The target is a bacterial DUF6876 domain-containing protein.

Target sequence: MTPEAKAAYIQGELRNYCGTETWFRHQLFRKYLYTEGVQFLAEEAGAYWLLEKILSNQILPELKDEGFQLWKLTVDEDKKATLTCDNGNGEVIYTETIDYTDFPLQKITFYFTDGVLLLPSEY

Starting binder: NLLDLILRVLREFREASKKYSYYGALPIELTREEVEMLIENDIGVYKDPETGKFYMIDSYGKLFEIIQ

Co-folded model of the target and the binder:
């Protein structure tokens, strides 16, 4: 499967995740759950590392008391990525540069609230 | 502190995964105090009830046996 075909497949399937009755507990950061849509993304995009980055950062002072977090990964043409978190009010409270990733999408957004990582479509 | 410990554990997971591509648990060295800190903060430390040994699991399902 070409990279373009894989991205289109994932993006198309993500549209089907509009709510969930099933949550998964993260094996390392056991305080936190993620949804069916997030699991699909992590499996198909090889992106469990991204869940790990988001969840490990929850102990940071600037993040641990935020009730709603909007996480965004953007990937440029050089396979360099930027991971940001804003508080849902336009204030960026976390930024990290990632030197290389083979993440198949140019961008992805997660919400993190009430200890649950979910897709915006599942909110 | 907890953040430093978590970052070290994640780094060791990545480094061990690069060096080894076989079955079975890989070793991770953690002191008694470090293990206690992880457990107190609900970080995934698992005990095998048959052997009494402690393990961690990385995001890809790889087992790490805690050695002290």
């Amino acid at each position: 499967m070409t990279p373009e075909a894989k991205a289109a497949y994932i993006q198309g399937e993500l549209r089907n995740y509009c709510g969930t009755e099933t949550w998964f507990r993260h094996q390392l950061f056991r305080k936190y759950l993620y949804t069916e849509g997030v699991q699909f993304l992590a499996e198909e995009a090889g992106a469990y590392w991204l869940l790990e980055k988001i969840l490990s950062n929850q102990i940071l002072p600037e993040l641990k008391d935020e009730g709603f977090q909007l996480w965004k990964l953007t990937v440029d043409e050089d396979k360099k990525a930027t991971l940001t978190c804003d508080n849902g009010n336009g204030e960026v409270i976390y930024t990290e540069t990632i030197d290389y990733t083979d993440f198949p999408l140019q961008k992805i957004t997660f919400y993190f609230t009430d200890g649950v990582l979910l897709l915006p479509s599942e909110y | 502190n907890l953040l430093d410990l978590i970052l070290r554990v994640l780094r060791e997971f990545r480094e061990a995964s690069k060096k080894y591509s076989y079955y079975g648990a890989l070793p991770i060295e953690l002191t008694r105090e470090e293990v206690e800190m992880l457990i107190e903060n609900d970080i995934g430390v698992y005990k095998d009830p048959e052997t009494g040994k402690f393990y961690m699991i990385d995001s890809y399902g790889k087992l790490f046996e805690i050695i002290q």

Every structure and effect described here is a prediction, and none rests on binding measurements.

What does L3E+L7R do to the starting binder? Both positions are in its first helix, where L3 lies against target I59 and L60, and L7 has no lasting contact. The predicted effect is strongly positive, and this becomes the parent sequence, the best so far and the basis for the next step. E3 keeps the same partners, and R7 grazes target N57 and L60. Binder Y46 gains a hydrogen bond to target R30, while binder D42 loses its salt bridge to it. Polar residues may suit these partly exposed sites better, but neither mutation can be credited alone.

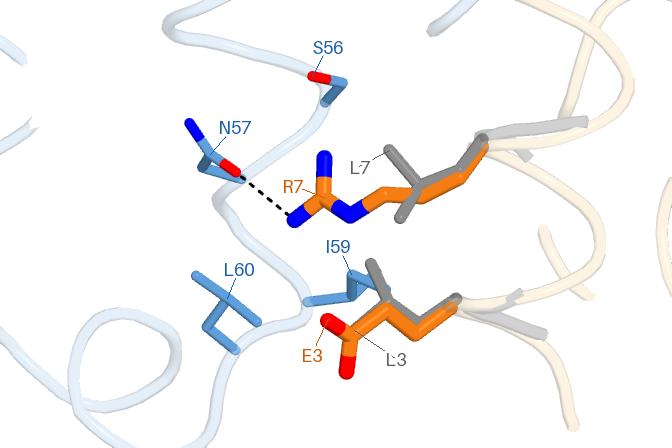
L3E+L7R beside target S56, N57, I59 and L60, with old side chains gray, new ones orange and target residues blue. Throughout, dashed lines are the polar contacts of just the one model drawn; only those that persist from model to model count as bonds in the text.

What if R7A trims the arginine that grazes target N57 and L60? The prediction is essentially unchanged, and R7 stays. Alanine makes no steady contact, and binder I43 loses touch with target F29. The earlier gain therefore probably owes more to L3E, or to removing L7, than to arginine itself.

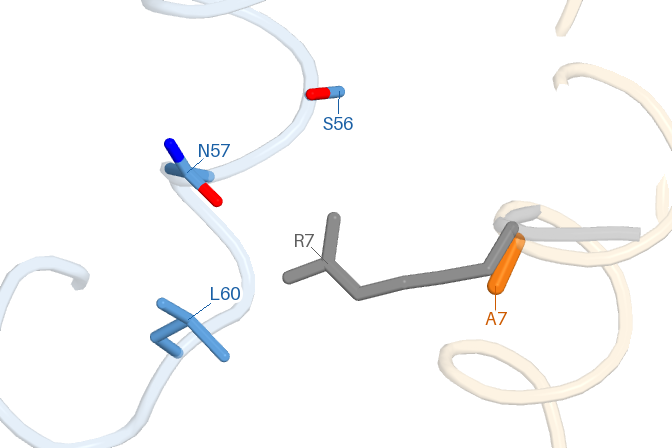
R7A near target S56, N57 and L60.

How does R7S+D58S fare? Besides R7, it replaces D58 in the binder's third strand, which only brushes target Q27. The pair comes out far behind in the prediction, with no reliable binding pose. Since alanine was tolerated at 7, suspicion falls on D58S, although serine could also destabilize the helix.

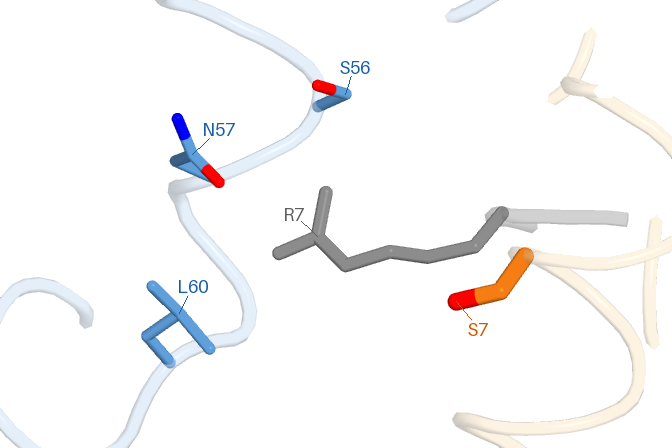
R7S, laid onto the earlier design's pose, near target S56, N57 and L60.

What happens when G44L+S59Y enlarges two binder loop residues? G44 forms a backbone hydrogen bond with target L28, while S59 touches target Y48 and hydrogen-bonds to E52. This step is predicted to weaken binding and is dropped. L44 keeps the backbone bond and rests against target R30, but binder Y46 loses its hydrogen bonds to target Q27 and R30. Y59 retains only the Y48 contact. The added bulk may not repay the lost polar contacts.

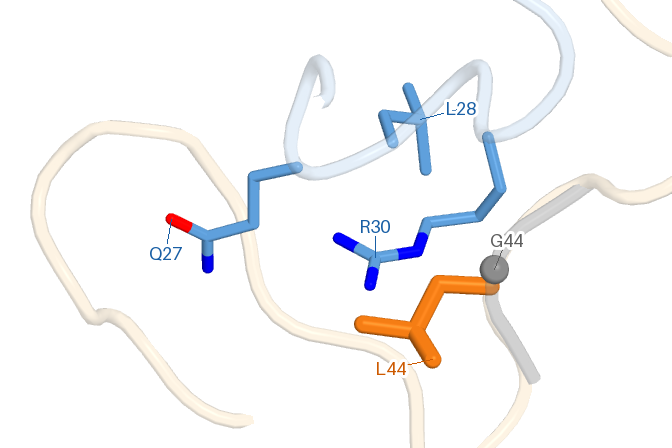
G44L with target Q27, L28 and R30.

And D42N+S59R? Binder loop residue D42 bonds backbone to backbone with target R30 and lies against R30 and K31, while S59 meets target Y48 and E52. The predicted effect is strongly negative, and no dependable pose emerges. Removing an acid beside two basic residues could be costly, as could fitting a long arginine into a serine's place.

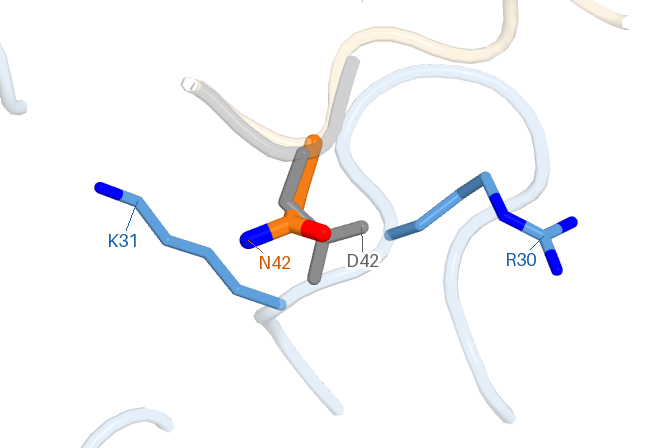
D42N next to target R30 and K31.

What about L10T alone? In the binder's first helix, L10 packs against target F29 and E52. The variant comes out behind in the prediction. Threonine still reaches E52 but loses F29. It offers less hydrophobic surface, and its branch close to the backbone is less favorable in a helix.

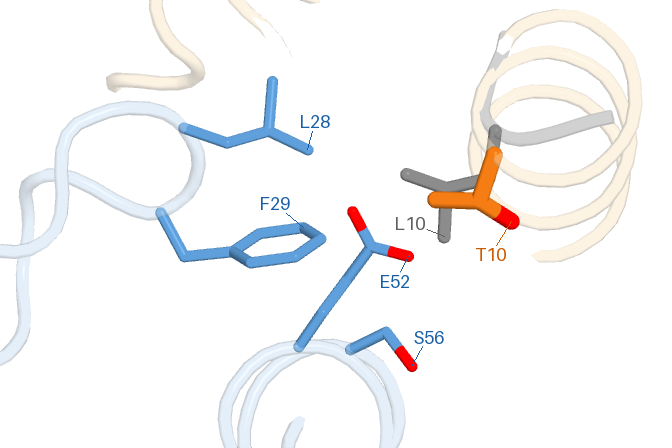
L10T among target L28, F29, E52 and S56.

How does the binder's third strand respond to M56F+I57V? M56 just reaches target L28, and I57 rests on target Q27. The pair is predicted to weaken binding greatly. F56 sits more fully against L28, but V57 draws back from Q27 and binder S59 loses its hydrogen bond to target E52. One closer contact may not make up for disturbing the strand and the loop after it.

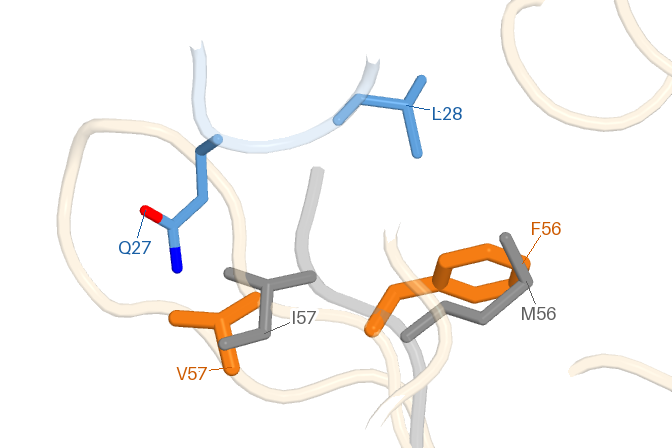
M56F+I57V beside target Q27 and L28.

What follows from I6M+I57S? Binder I6, in the first helix, packs against target F29 and I59, and I57 against target Q27. This step falls far behind in the prediction, and its pose is uncertain. Both variants that shrink position 57 fare badly, suggesting that its bulk matters, but each includes another mutation. Here, flexible methionine may also fit poorly.

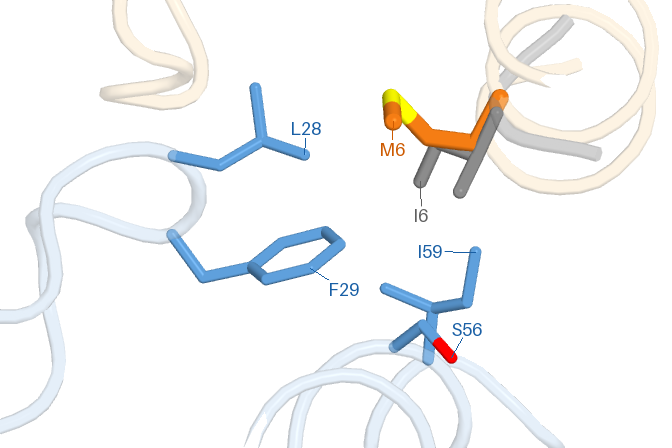
I6M with target L28, F29, S56 and I59.

What if I6A+L10A places two alanines on the same helix face? Between them, binder I6 and L10 cover target F29, I59 and E52. The predicted effect is negative by a wide margin, and the binder finds no convincing placement. Alanine suits helices, so lost hydrophobic packing is the likelier cause, though the share of each position is unknown.

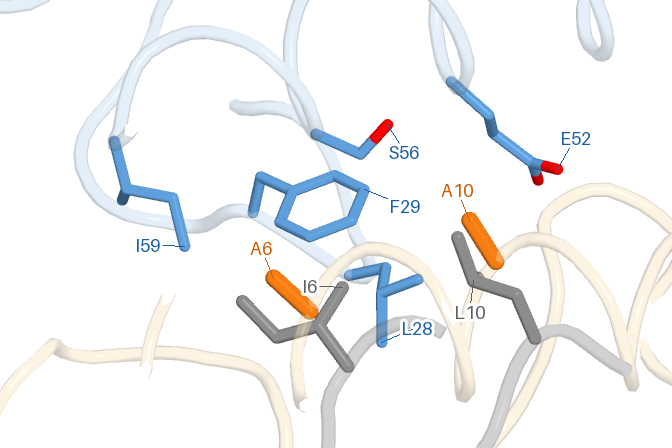
I6A+L10A facing target L28, F29, E52, S56 and I59.

Where does L2F+I43L lead, with both sites staying hydrophobic? Binder L2 touches target I59, and binder loop residue I43 lies on target L28 and F29. Binding is predicted to weaken sharply. F2 has no steady partner, whereas L43 keeps both. Elsewhere, binder S59 packs on target E52 and binder Y60 on target W49. Losing the I59 contact may matter, but so may the altered shape at 43.

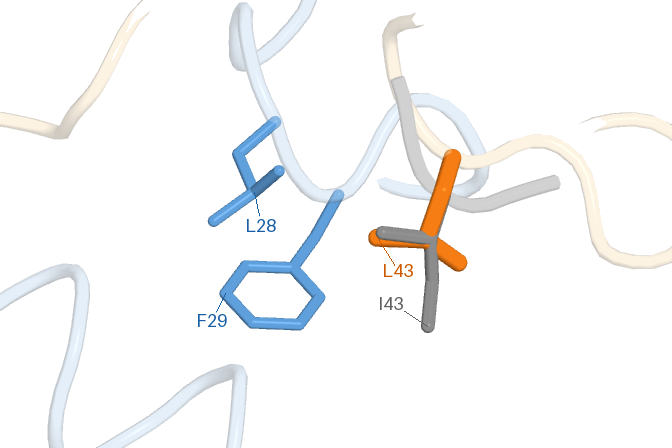
I43L against target L28 and F29.

What does G44Q do to the binder glycine whose backbone bonds to target L28? It comes out ahead in the prediction and joins the parent sequence. Q44 preserves that bond, packs against target L28 and R30, and hydrogen-bonds to R30. Binder I57 gains a backbone hydrogen bond to target Q27. Binder Y46 loses the same bonds as in the G44L variant, but glutamine's amide can supply a replacement, which plausibly helps.

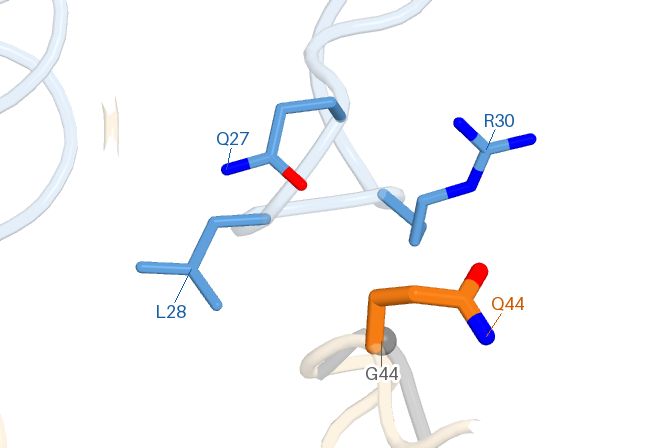
G44Q with target Q27, L28 and R30.

How about D42E+S59V? In the current parent sequence, D42 has its backbone bond to target R30 and touches K31, while S59 touches only target Y48. The predicted effect is positive, and both mutations are carried forward. E42 keeps the bond and packs against both R30 and K31, and V59 contacts Y48 and E52. A longer acid and a compact hydrophobic residue may each fill space better, though their effects cannot be separated.

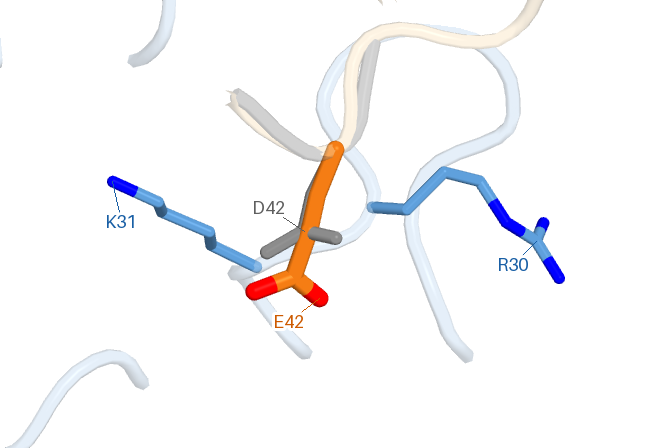
D42E beside target R30 and K31.

What happens with N41K+E42R? N41, in the binder's second helix, skims target K31, and E42 lies against target R30 and K31. The variant lands far behind in the prediction, without a trustworthy pose. Two new positive charges beside a basic target loop make repulsion a likely explanation.

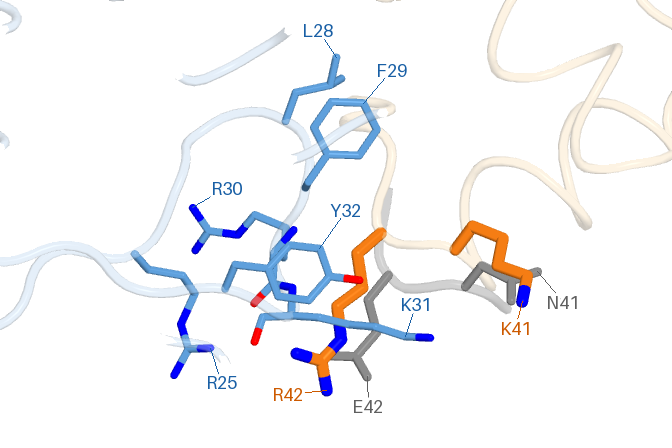
N41K+E42R, laid onto the earlier design's pose, near target R30 and K31 and their neighbors.

How does L10I compare, given that the two side chains are isomers? Binder L10 currently packs against target E52. The mutation is predicted to weaken binding, and leucine stays. Isoleucine also touches E52, so the contacts offer no explanation. Like threonine, it branches near the backbone, which may suit this helical site less well.

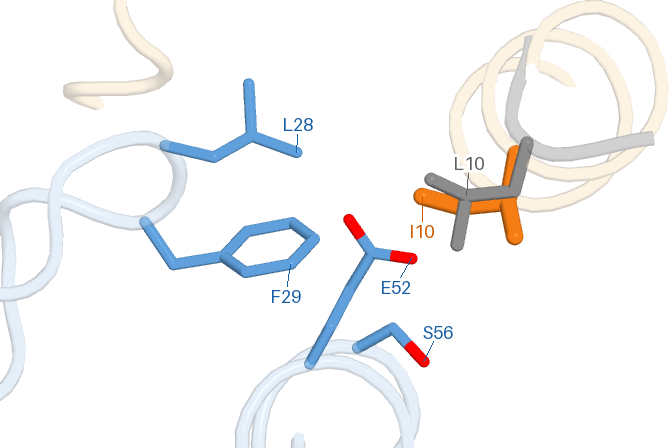
L10I among target L28, F29, E52 and S56.

What does N41D change, where the binder's asparagine just skims target K31? The predicted effect is about neutral, and N41 is retained. D41 does form a salt bridge with K31, but an exposed ion pair may gain little over leaving both charges in water.

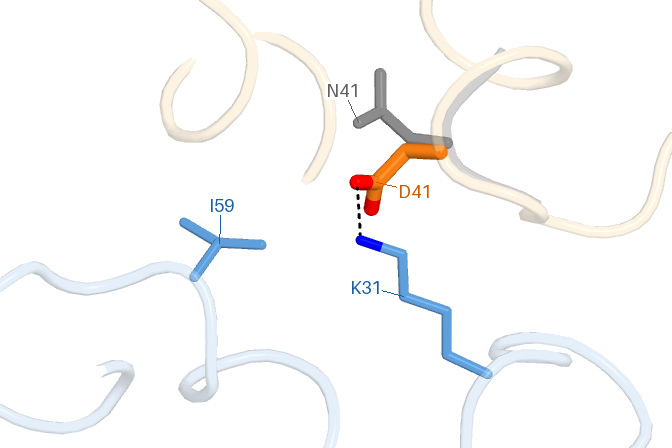
D41 of the N41D variant near target K31 and I59.

What of the aromatic pair L10Y+Y60F? Binder L10 rests on target E52, and binder loop residue Y60 lightly touches target W49. The predicted effect is strongly negative, with no reliable pose. Tyrosine may be too bulky at 10, although the hydroxyl lost at 60 could also matter.

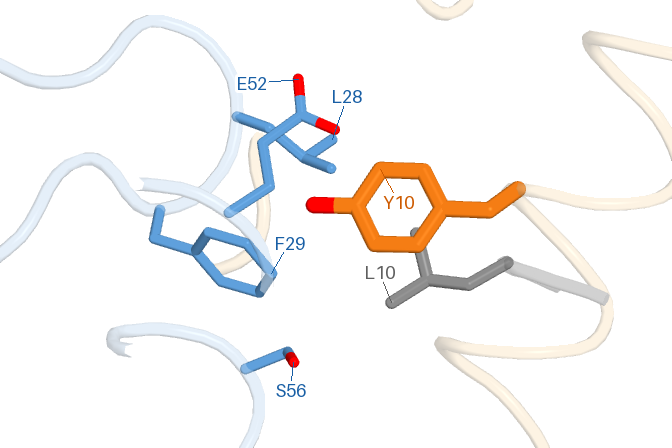
L10Y with target L28, F29, E52 and S56.

How does I6F+D58G turn out? Binder I6 packs against target F29 and I59, and D58 brushes target Q27. The pair comes out far behind in the prediction, and its placement is unresolved. A ring may crowd position 6, and glycine may loosen the strand. Both variants lacking D58 do poorly, hinting at a structural role, but neither isolates it.

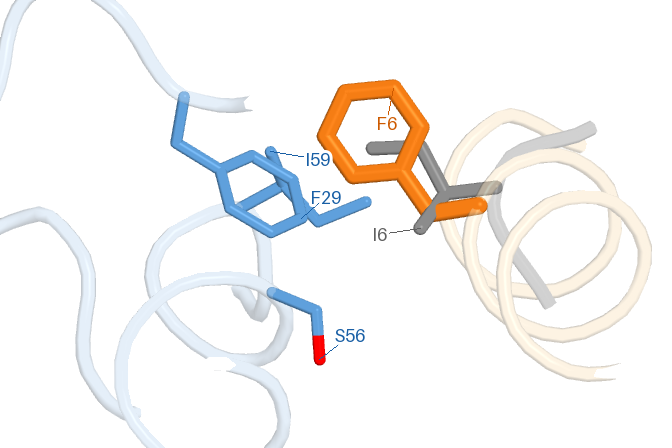
I6F near target F29, S56 and I59.

And L10A+E42V? Binder L10 contacts target E52, and E42 contacts target R30 and K31. This step is predicted to weaken binding substantially and yields no credible pose. It removes both helix packing and an acid beside the basic loop, and either loss could be responsible.

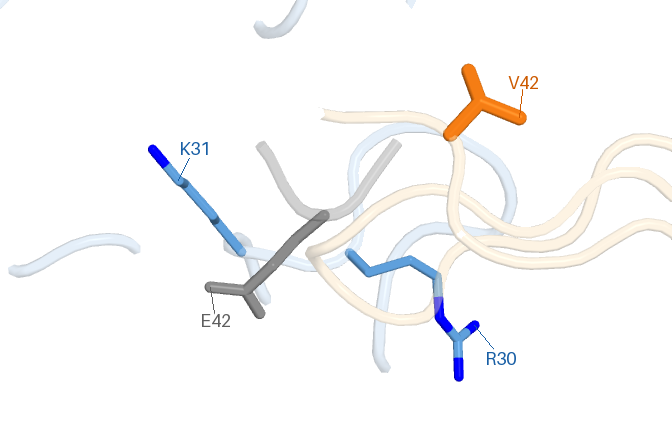
E42V, laid onto the earlier design's pose, beside target R30 and K31.

The best design overall carries L3E+L7R+D42E+G44Q+S59V. It comes out far ahead of the start in the prediction, with a confidently modelled interface in which binder R7 hydrogen-bonds to target N57.

Final binder: NLEDLIRRVLREFREASKKYSYYGALPIELTREEVEMLIENEIQVYKDPETGKFYMIDVYGKLFEIIQ

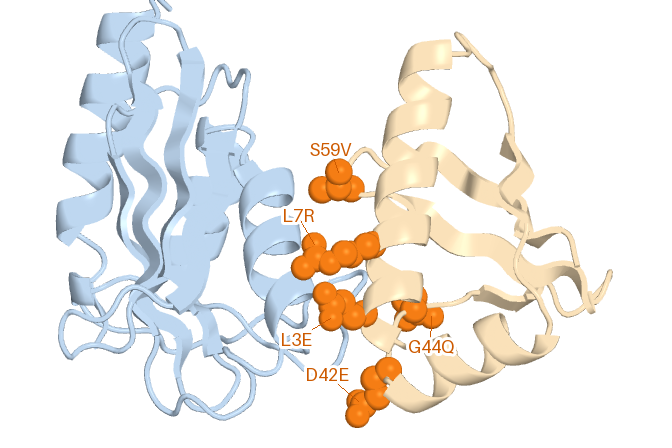
The whole final complex, with the target pale blue, the binder pale orange and side chains that differ from the start as orange spheres.

What, then, does this target want from a binder? The predictions favor a helix presenting medium-sized aliphatic side chains: L2 and I6 against target I59, I6 also against F29, and L10 against E52. Leucine at 10 beats both threonine and isoleucine. Binder position 3 accommodates glutamate beside target I59 and L60, while arginine and alanine serve about equally at 7.

Along the target loop from L28 to K31, the predictions favor backbone hydrogen bonds from binder positions 42 and 44, with an acid at 42, I43 on target L28 and F29, and glutamine at 44 to bond with R30. Compact V59 fits against target Y48 and E52, though it was tested only together with E42.

The predictions argue against positive charge facing target R30 and K31, against alanines or aromatic rings at binder positions 2, 6 and 10 where these were tried, against bulky residues at 59, and against trimming I57 or D58. These warnings come from paired mutations, so the blame on any single position remains tentative.